# Reading a nanobody interface on arsenate reductase

A phenylalanine on a helix of arsenate reductase lies within reach of all three binding loops (CDR1, CDR2 and CDR3) of the nanobody studied here.

Target sequence: MLEVYLGNNTNTNQDLLTILTTYGVAYRCTKACEVNREIILSLFAKTTDCFELLSPRFLRFKSQYSISLNEMIQLILQKPDQNLRLPLIVCQNHVYPAIGLDEVRTFLPRQVKEELFQASLMKQVTG

Starting nanobody: QVQLVESGGGVVQPGRSLRLSCAASGFIDSIFIIGWYRQAPGKQRELVARIIVVVGKANYADSVKGRFTISRDNSKNTMYLQMNSLKPEDTAVYYCAADEDLGSDDEFDHWGQGTQVTVSS

Predicted complex (target, then binder):
């Protein structure tokens, strides 16, 4: 079962979840507004470099200040949708930030990925 | 609708001090960063000092570090800039500015009308 952390872009969220649902992948969603301190700490524990989970905009902003971990978490929580690289997926105790439609396909069953690859080859030949 | 009103500008001799005030009103709960910018005649507007509202951390332009101090009084929704050891190079119009997100340094959402600070012998 995937843990999916959604951004605020409704269209992107719908497209991403539609792919998972269409191909029978079990998942649990958390909205950006539901992100709290415990969630941030849990995500940080699943990566060797927590900065990979933070948006480039937030990292540039943060670099201008000397802030503690607790202060950084407070700032992330002001606007999680802007400060985290959402959407992100937790799978098998690993965090995958900034998931787009191409990246979400890596979580599909192998047979489904093979079928999609063959269909993509047919489009290139016919189109 | 955030409104910012500056006060405290004036004419002073080099080496003296001034304290600028910025009173904020309106939907002030949305402010993420608030600070001071200045613009000298014929120059680009530059950051002087700013403070992250939630955590109270400030940063300063190198030209004013150690001389200027930014502070806030949350009970009065007022921000202050204490300017010590003033130099002729500090002569400028000082603007209070606020932003509701991380924004760029040059594109804050809200600006005051400015207050003139003149440092001359």
């Amino acid at each position: 079962m995937l843990e999916v952390y959604l951004g605020n872009n409704t269209n992107t969220n719908q497209d991403l979840l539609t792919i998972l649902t269409t191909y029978g992948v079990a998942y649990r969603c958390t909205k950006a507004c539901e992100v709290n301190r415990e969630i941030i700490l849990s995500l940080f524990a699943k990566t060797t470099d927590c900065f990979e989970l933070l948006s480039p905009r937030f990292l540039r902003f943060k670099s201008q200040y000397s802030i503690s971990l607790n202060e950084m978490i407070q700032l992330i929580l002001q606007k999680p949708d802007q400060n985290l690289r959402l959407p992100l997926i937790v799978c098998q105790n690993h965090v995958y930030p900034a998931i787009g439609l191409d990246e979400v396909r890596t979580f599909l069953p192998r047979q489904v990925k093979e079928e999609l690859f063959q269909a993509s080859l047919m489009k290139q030949v016919t189109g | 609708q955030v409104q910012l009103v500056e006060s405290g500008g004036g004419v002073v001799q080099p080496g003296r001090s001034l304290r600028l005030s910025c009173a904020a009103s309106g939907f002030i709960d949305s402010i993420f960063i608030i600070g001071w910018y200045r613009q000298a005649p014929g120059k680009q507007r530059e950051l002087v000092a700013r403070i992250i509202v939630v955590v109270g951390k400030a940063n300063y332009a190198d030209s004013v570090k150690g001389r200027f101090t930014i502070s806030r009084d949350n009970s009065k929704n007022t921000m202050y800039l204490q300017m010590n050891s003033l130099k002729p190079e500090d002569t400028a119009v000082y603007y209070c500015a606020a932003d509701e997100d991380l924004g760029s340094d040059d594109e804050f959402d809200h600006w005051g009308q400015g207050t003139q600070v003149t440092v001359s012998s």

That target residue is Phe61, and Tyr65 and Leu75 lie nearby. Both chains are numbered sequentially, without an antibody scheme. Each mutant is made from, and compared with, the best design so far, called the template. All structures and outcomes are computed predictions, and none has been checked by experiment.

## The tip of CDR2

Binder Val55 packs against target Glu71, Gln74 and Leu75, while binder Ala58 only grazes target Tyr65. What do V55H and A58I do together?

Result: Predicted binding is much weaker. The mutant cannot be placed reliably on the target, and the pair alone does not reveal which mutation is responsible.

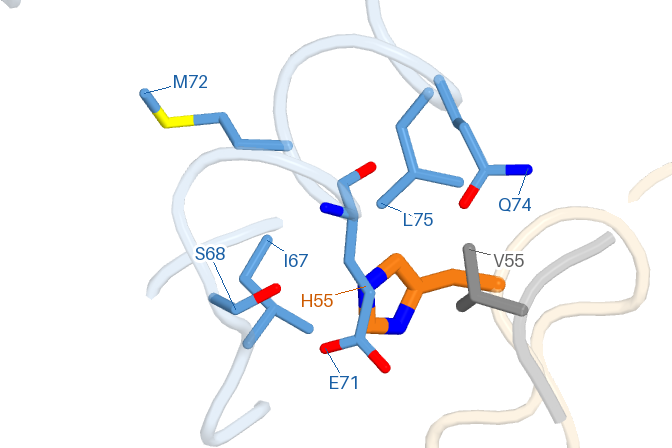
V55H is overlaid on the template's pose near target Glu71, Gln74 and Leu75, with the old side chain gray, the new one orange and target residues blue. The close-ups each come from a single predicted structure, whose polar contacts are dashed; the text goes by what most predictions agree on, which may be fewer bonds.

What happens with V55H alone, facing the same stretch of target helix?

Result: This mutant also comes out far behind in the prediction, with no dependable pose. Histidine is probably too bulky or too polar for valine's place against the helix.

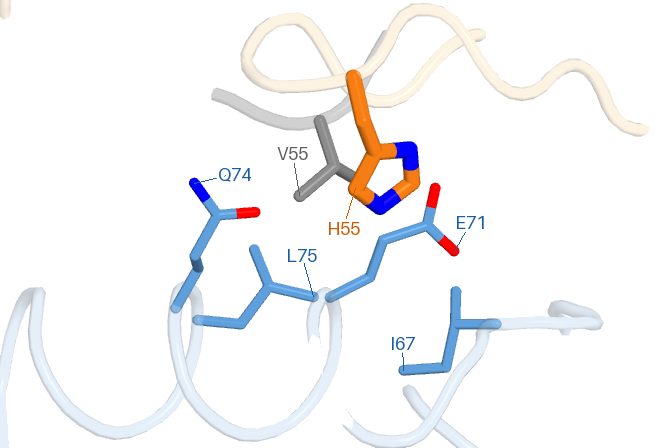
V55H is shown with target Ile67, Glu71, Gln74 and Leu75.

Next door, binder Val54 rests on target Gln78. How does V54L fare?

Result: The mutant is a better predicted binder and becomes the template. Leu54 keeps the Gln78 contact and also reaches target Gln74 and Leu75, so the longer side chain likely helps by covering more of the helix.

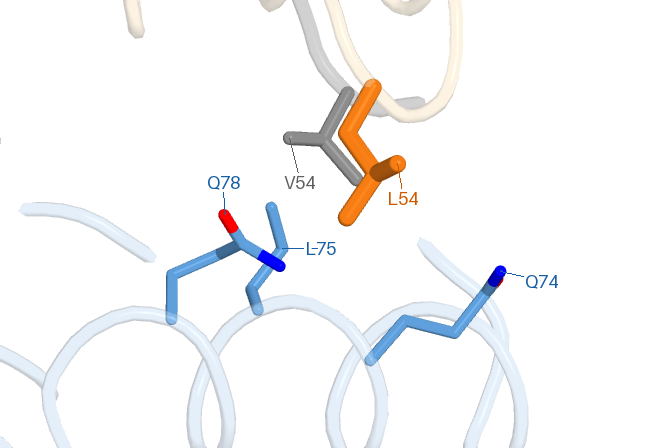
V54L appears beside target Gln74, Leu75 and Gln78.

## The flanks of CDR2 and neighbouring loops

Binder Lys57 forms a salt bridge with target Glu71, hydrogen-bonds to the Ser66 backbone and lies against Ile67. Binder Asp99, in CDR3, has no consistent target contact. What follows from K57S with D99A?

Result: The pair is expected to reduce affinity. Ser57 only brushes the target and Ala99 makes no lasting contact. Binder Arg50 gains packing on target Tyr65, and binder Asp105 a hydrogen bond to target Gln64, but these apparently do not make up for the lysine.

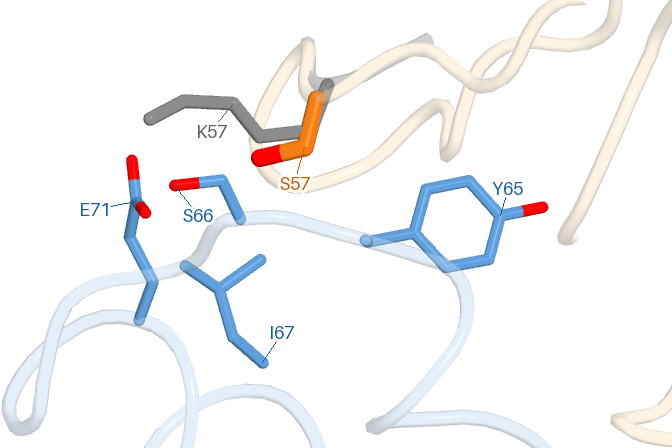
K57S is shown with target Tyr65, Ser66, Ile67 and Glu71.

In CDR1, binder Ile31 has no regular partner on the target. Does I31F matter?

Result: It gives a far poorer predicted binder that lacks a reliable pose. Target contacts do not explain this, though the larger ring might disturb the loop's shape.

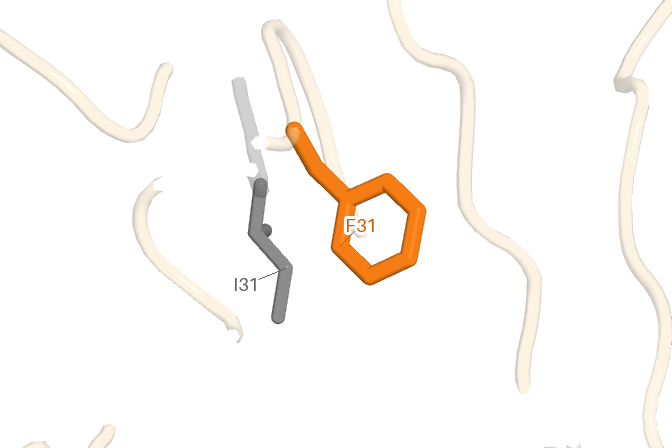
I31F is shown with no target residue close enough to draw.

Binder Ile33 touches target Phe61, and binder Arg50 hydrogen-bonds to target Gln64 and Tyr65. What is the effect of I33H plus R50S?

Result: The mutant falls behind in the prediction. His33 still meets Phe61 and both new residues hydrogen-bond to Tyr65, but Ser50 misses Gln64. Binder Asn59 also loses its bond to the Gln64 backbone, and binder Asp101 its salt bridge with target Arg57. The thinner polar network may be the cause.

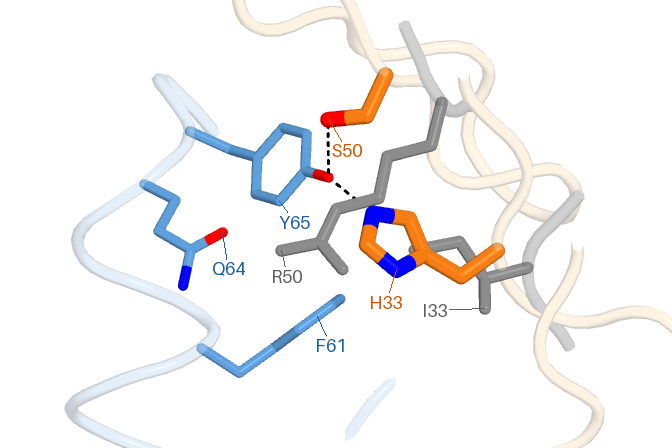
I33H and R50S appear with target Phe61, Gln64 and Tyr65.

Suppose K57S is made alone, replacing the lysine that meets target Ser66, Ile67 and Glu71 while binder Asp99 stays. What then?

Result: Predicted binding is far weaker, and no trustworthy pose emerges. Serine presumably lacks the reach and charge to engage Glu71. The contacts leave unclear why the loss is milder when D99A accompanies it.

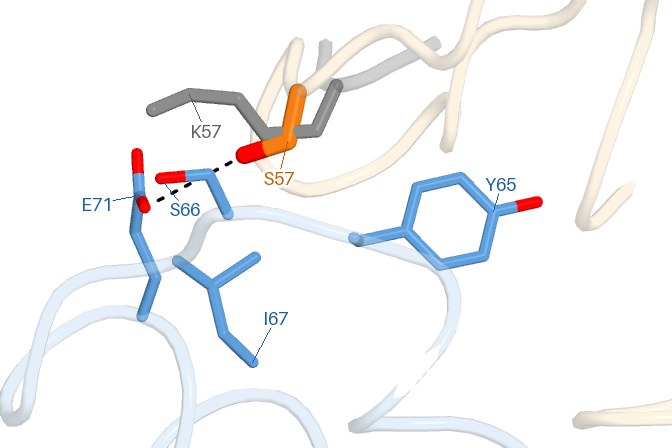
K57S alone is drawn with target Tyr65, Ser66, Ile67 and Glu71.

How does K57R, which offers those same target residues a different positive side chain, compare with the template?

Result: It is a poorer predicted binder. Arg57 of the binder keeps the Glu71 salt bridge and packs against Ile67 and Glu71, but the bond to the Ser66 backbone is gone. Charge alone seems insufficient, and lysine's slimmer end may fit this loop better.

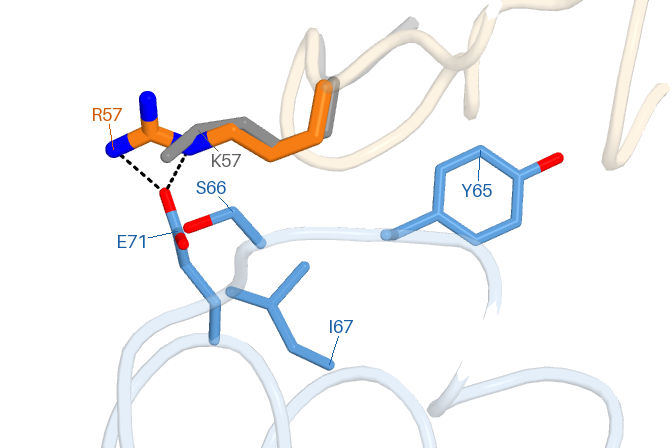
K57R is shown among target Tyr65, Ser66, Ile67 and Glu71.

## The polar rim

Binder Asn59 hydrogen-bonds to the backbone of target Gln64 and leans on Tyr65, while binder Asp101 forms salt bridges with target Arg57 and Lys79. What do N59S and D101Y bring?

Result: Affinity is expected to drop. Ser59 retains only the Tyr65 contact, and Tyr101 trades the salt bridges for packing on target Lys79 and Gln82. The backbone of binder Leu102 gains a hydrogen bond to target Arg57. Polar contacts lost at either mutated position could account for the decline.

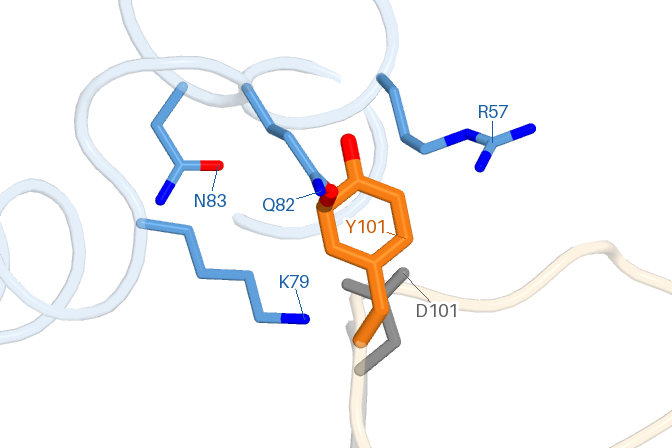
D101Y appears with target Arg57, Lys79, Gln82 and Asn83.

What does R50S do by itself, at the binder position that bonds to target Gln64 and Tyr65?

Result: Predicted binding weakens. Ser50 keeps a bond to Tyr65, but neither it nor binder Asn59 now bonds to Gln64, although binder Asp101 gains packing on target Lys79. The long arginine probably both reaches Gln64 and helps hold Asn59 in place.

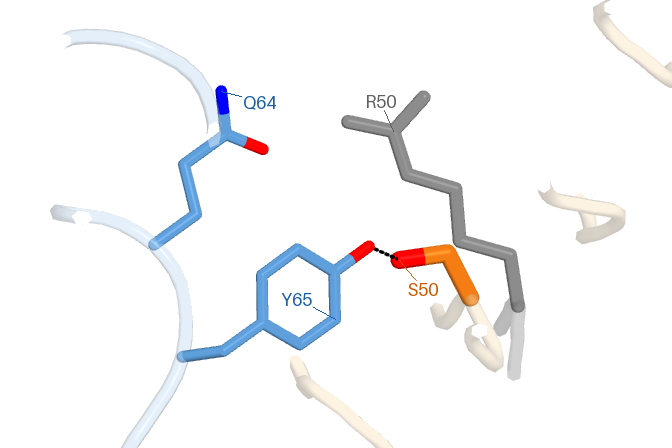
R50S is drawn beside target Gln64 and Tyr65.

## The hydrophobic centre and CDR3

Binder Ile52, in CDR2, sits against target Phe61, Tyr65 and Leu75. What does I52P do?

Result: A large reduction in affinity is expected, and the mutant has no convincing placement. Proline offers less nonpolar reach and restricts the backbone, which may distort CDR2.

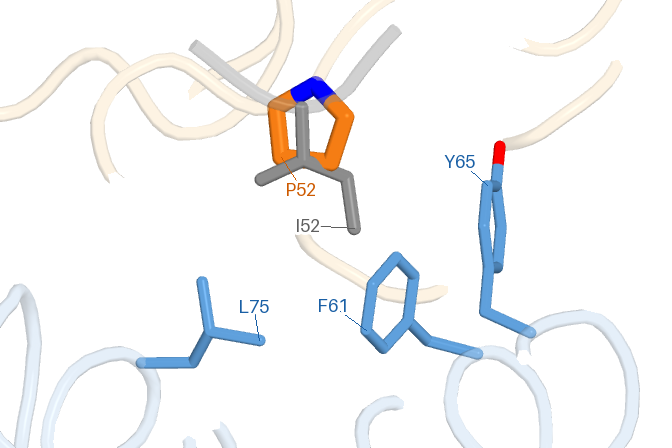
I52P is shown with target Phe61, Tyr65 and Leu75.

And I52L, which presents an isomer of isoleucine to the same patch?

Result: This mutant comes out behind in the prediction. Leu52 touches target Phe61 and Tyr65 but no longer Leu75, suggesting that the position of the branch matters.

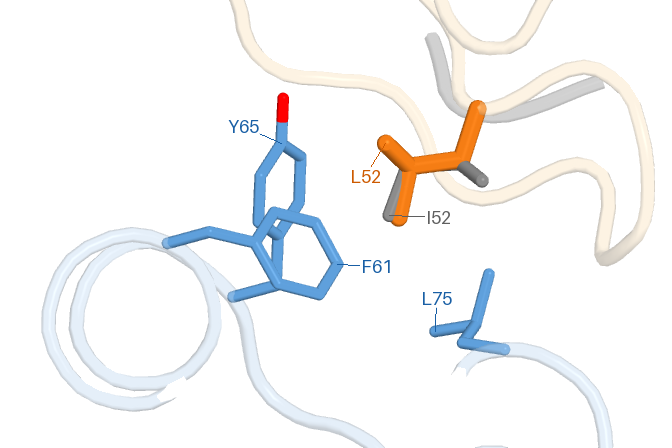
I52L is shown with target Phe61, Tyr65 and Leu75.

In CDR3, binder Leu102 lies against target Arg57, Phe58 and Phe61, while binder Ser104 has no stable contact. How do L102Y and S104D fare together?

Result: Predicted binding is much stronger, and this mutant becomes the template. Tyr102 preserves the packing and adds a hydrogen bond to target Asn83, while Asp104 forms a salt bridge with target Arg57. Both plausibly contribute, but neither is tested alone.

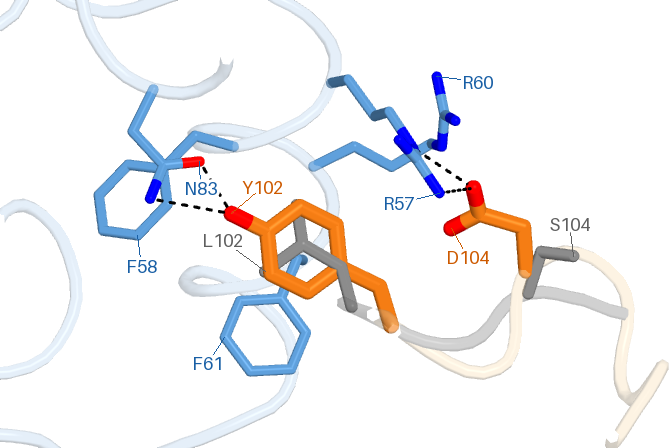
L102Y and S104D appear with target Arg57, Phe58, Arg60, Phe61 and Asn83.

On this template, binder Ile52 still contacts target Phe61, Tyr65 and Leu75. What does I52V change?

Result: The mutation is expected to reduce affinity. Val52 misses Leu75, and binder Lys57 loses its packing against target Glu71. Like leucine, valine seems unable to span the whole patch.

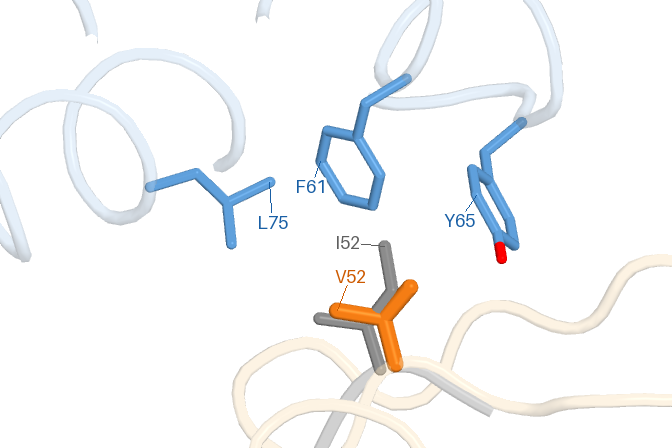
I52V is shown with target Phe61, Tyr65 and Leu75.

Binder Tyr102 contacts target Arg57, Phe58, Phe61 and Asn83, and binder Asp104 pairs with that arginine. What comes of Y102H with D104W?

Result: The mutant lands far behind in the prediction. Trp104 takes over the tyrosine's contacts, leaving His102 to skim target Lys79 and Gln82. Target Arg57 loses its salt bridges to binder positions 101 and 104, and the backbone of binder Glu100 loses its bond to target Lys79. This apparent rearrangement of CDR3 likely outweighs a new contact between binder Val55 and target Gln74.

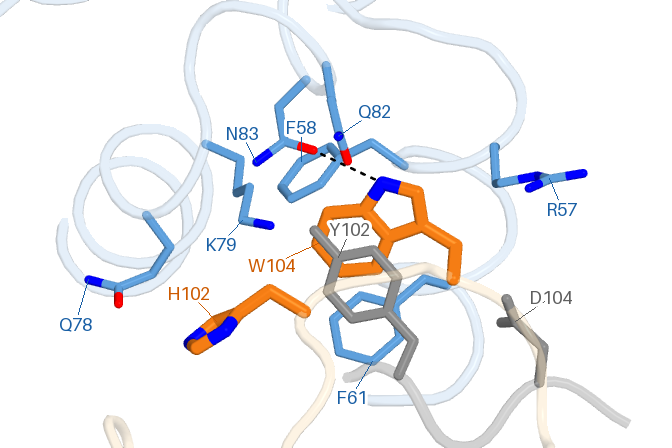
Y102H and D104W are shown, with the template overlaid on the new pose, near target Arg57, Phe58, Phe61, Lys79, Gln82 and Asn83.

## The whole interface

The best design carries V54L, L102Y and S104D. It is a far better predicted binder than the start, and its interface is modelled with moderate confidence.

Final nanobody: QVQLVESGGGVVQPGRSLRLSCAASGFIDSIFIIGWYRQAPGKQRELVARIIVLVGKANYADSVKGRFTISRDNSKNTMYLQMNSLKPEDTAVYYCAADEDYGDDDEFDHWGQGTQVTVSS

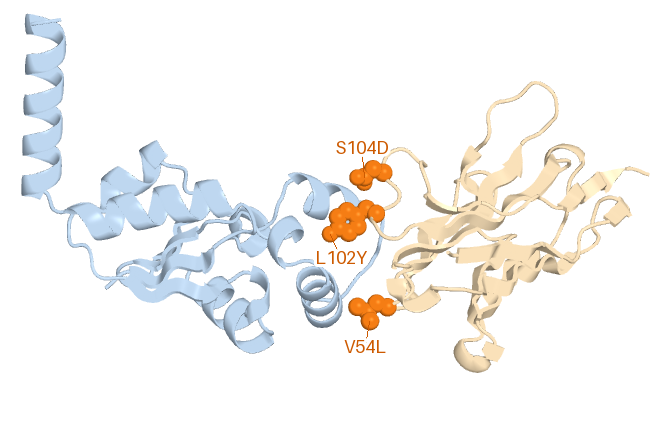
The final complex has the target in pale blue and the binder in pale orange, with side chains that differ from the start as orange spheres.

The predictions favor a nonpolar centre over target Phe61, Tyr65 and Leu75. On the binder, this means isoleucine at 52, leucine's reach at 54 and a compact valine at 55, alongside the untested Phe32.

Around that centre, they favor complementary polar groups: binder Arg50 toward target Gln64 and Tyr65, and binder Lys57 toward target Glu71. In CDR3, they favor Tyr102 together with Asp101 and Asp104 around target Arg57, although that evidence comes only from paired mutations.

The binder changes to avoid, on these predictions, are histidine at 55, phenylalanine at 31, proline or even similar aliphatic residues at 52, serine at 50 or 57, arginine at 57, and combinations that exchange the salt-bridging aspartates of CDR3 for aromatic rings.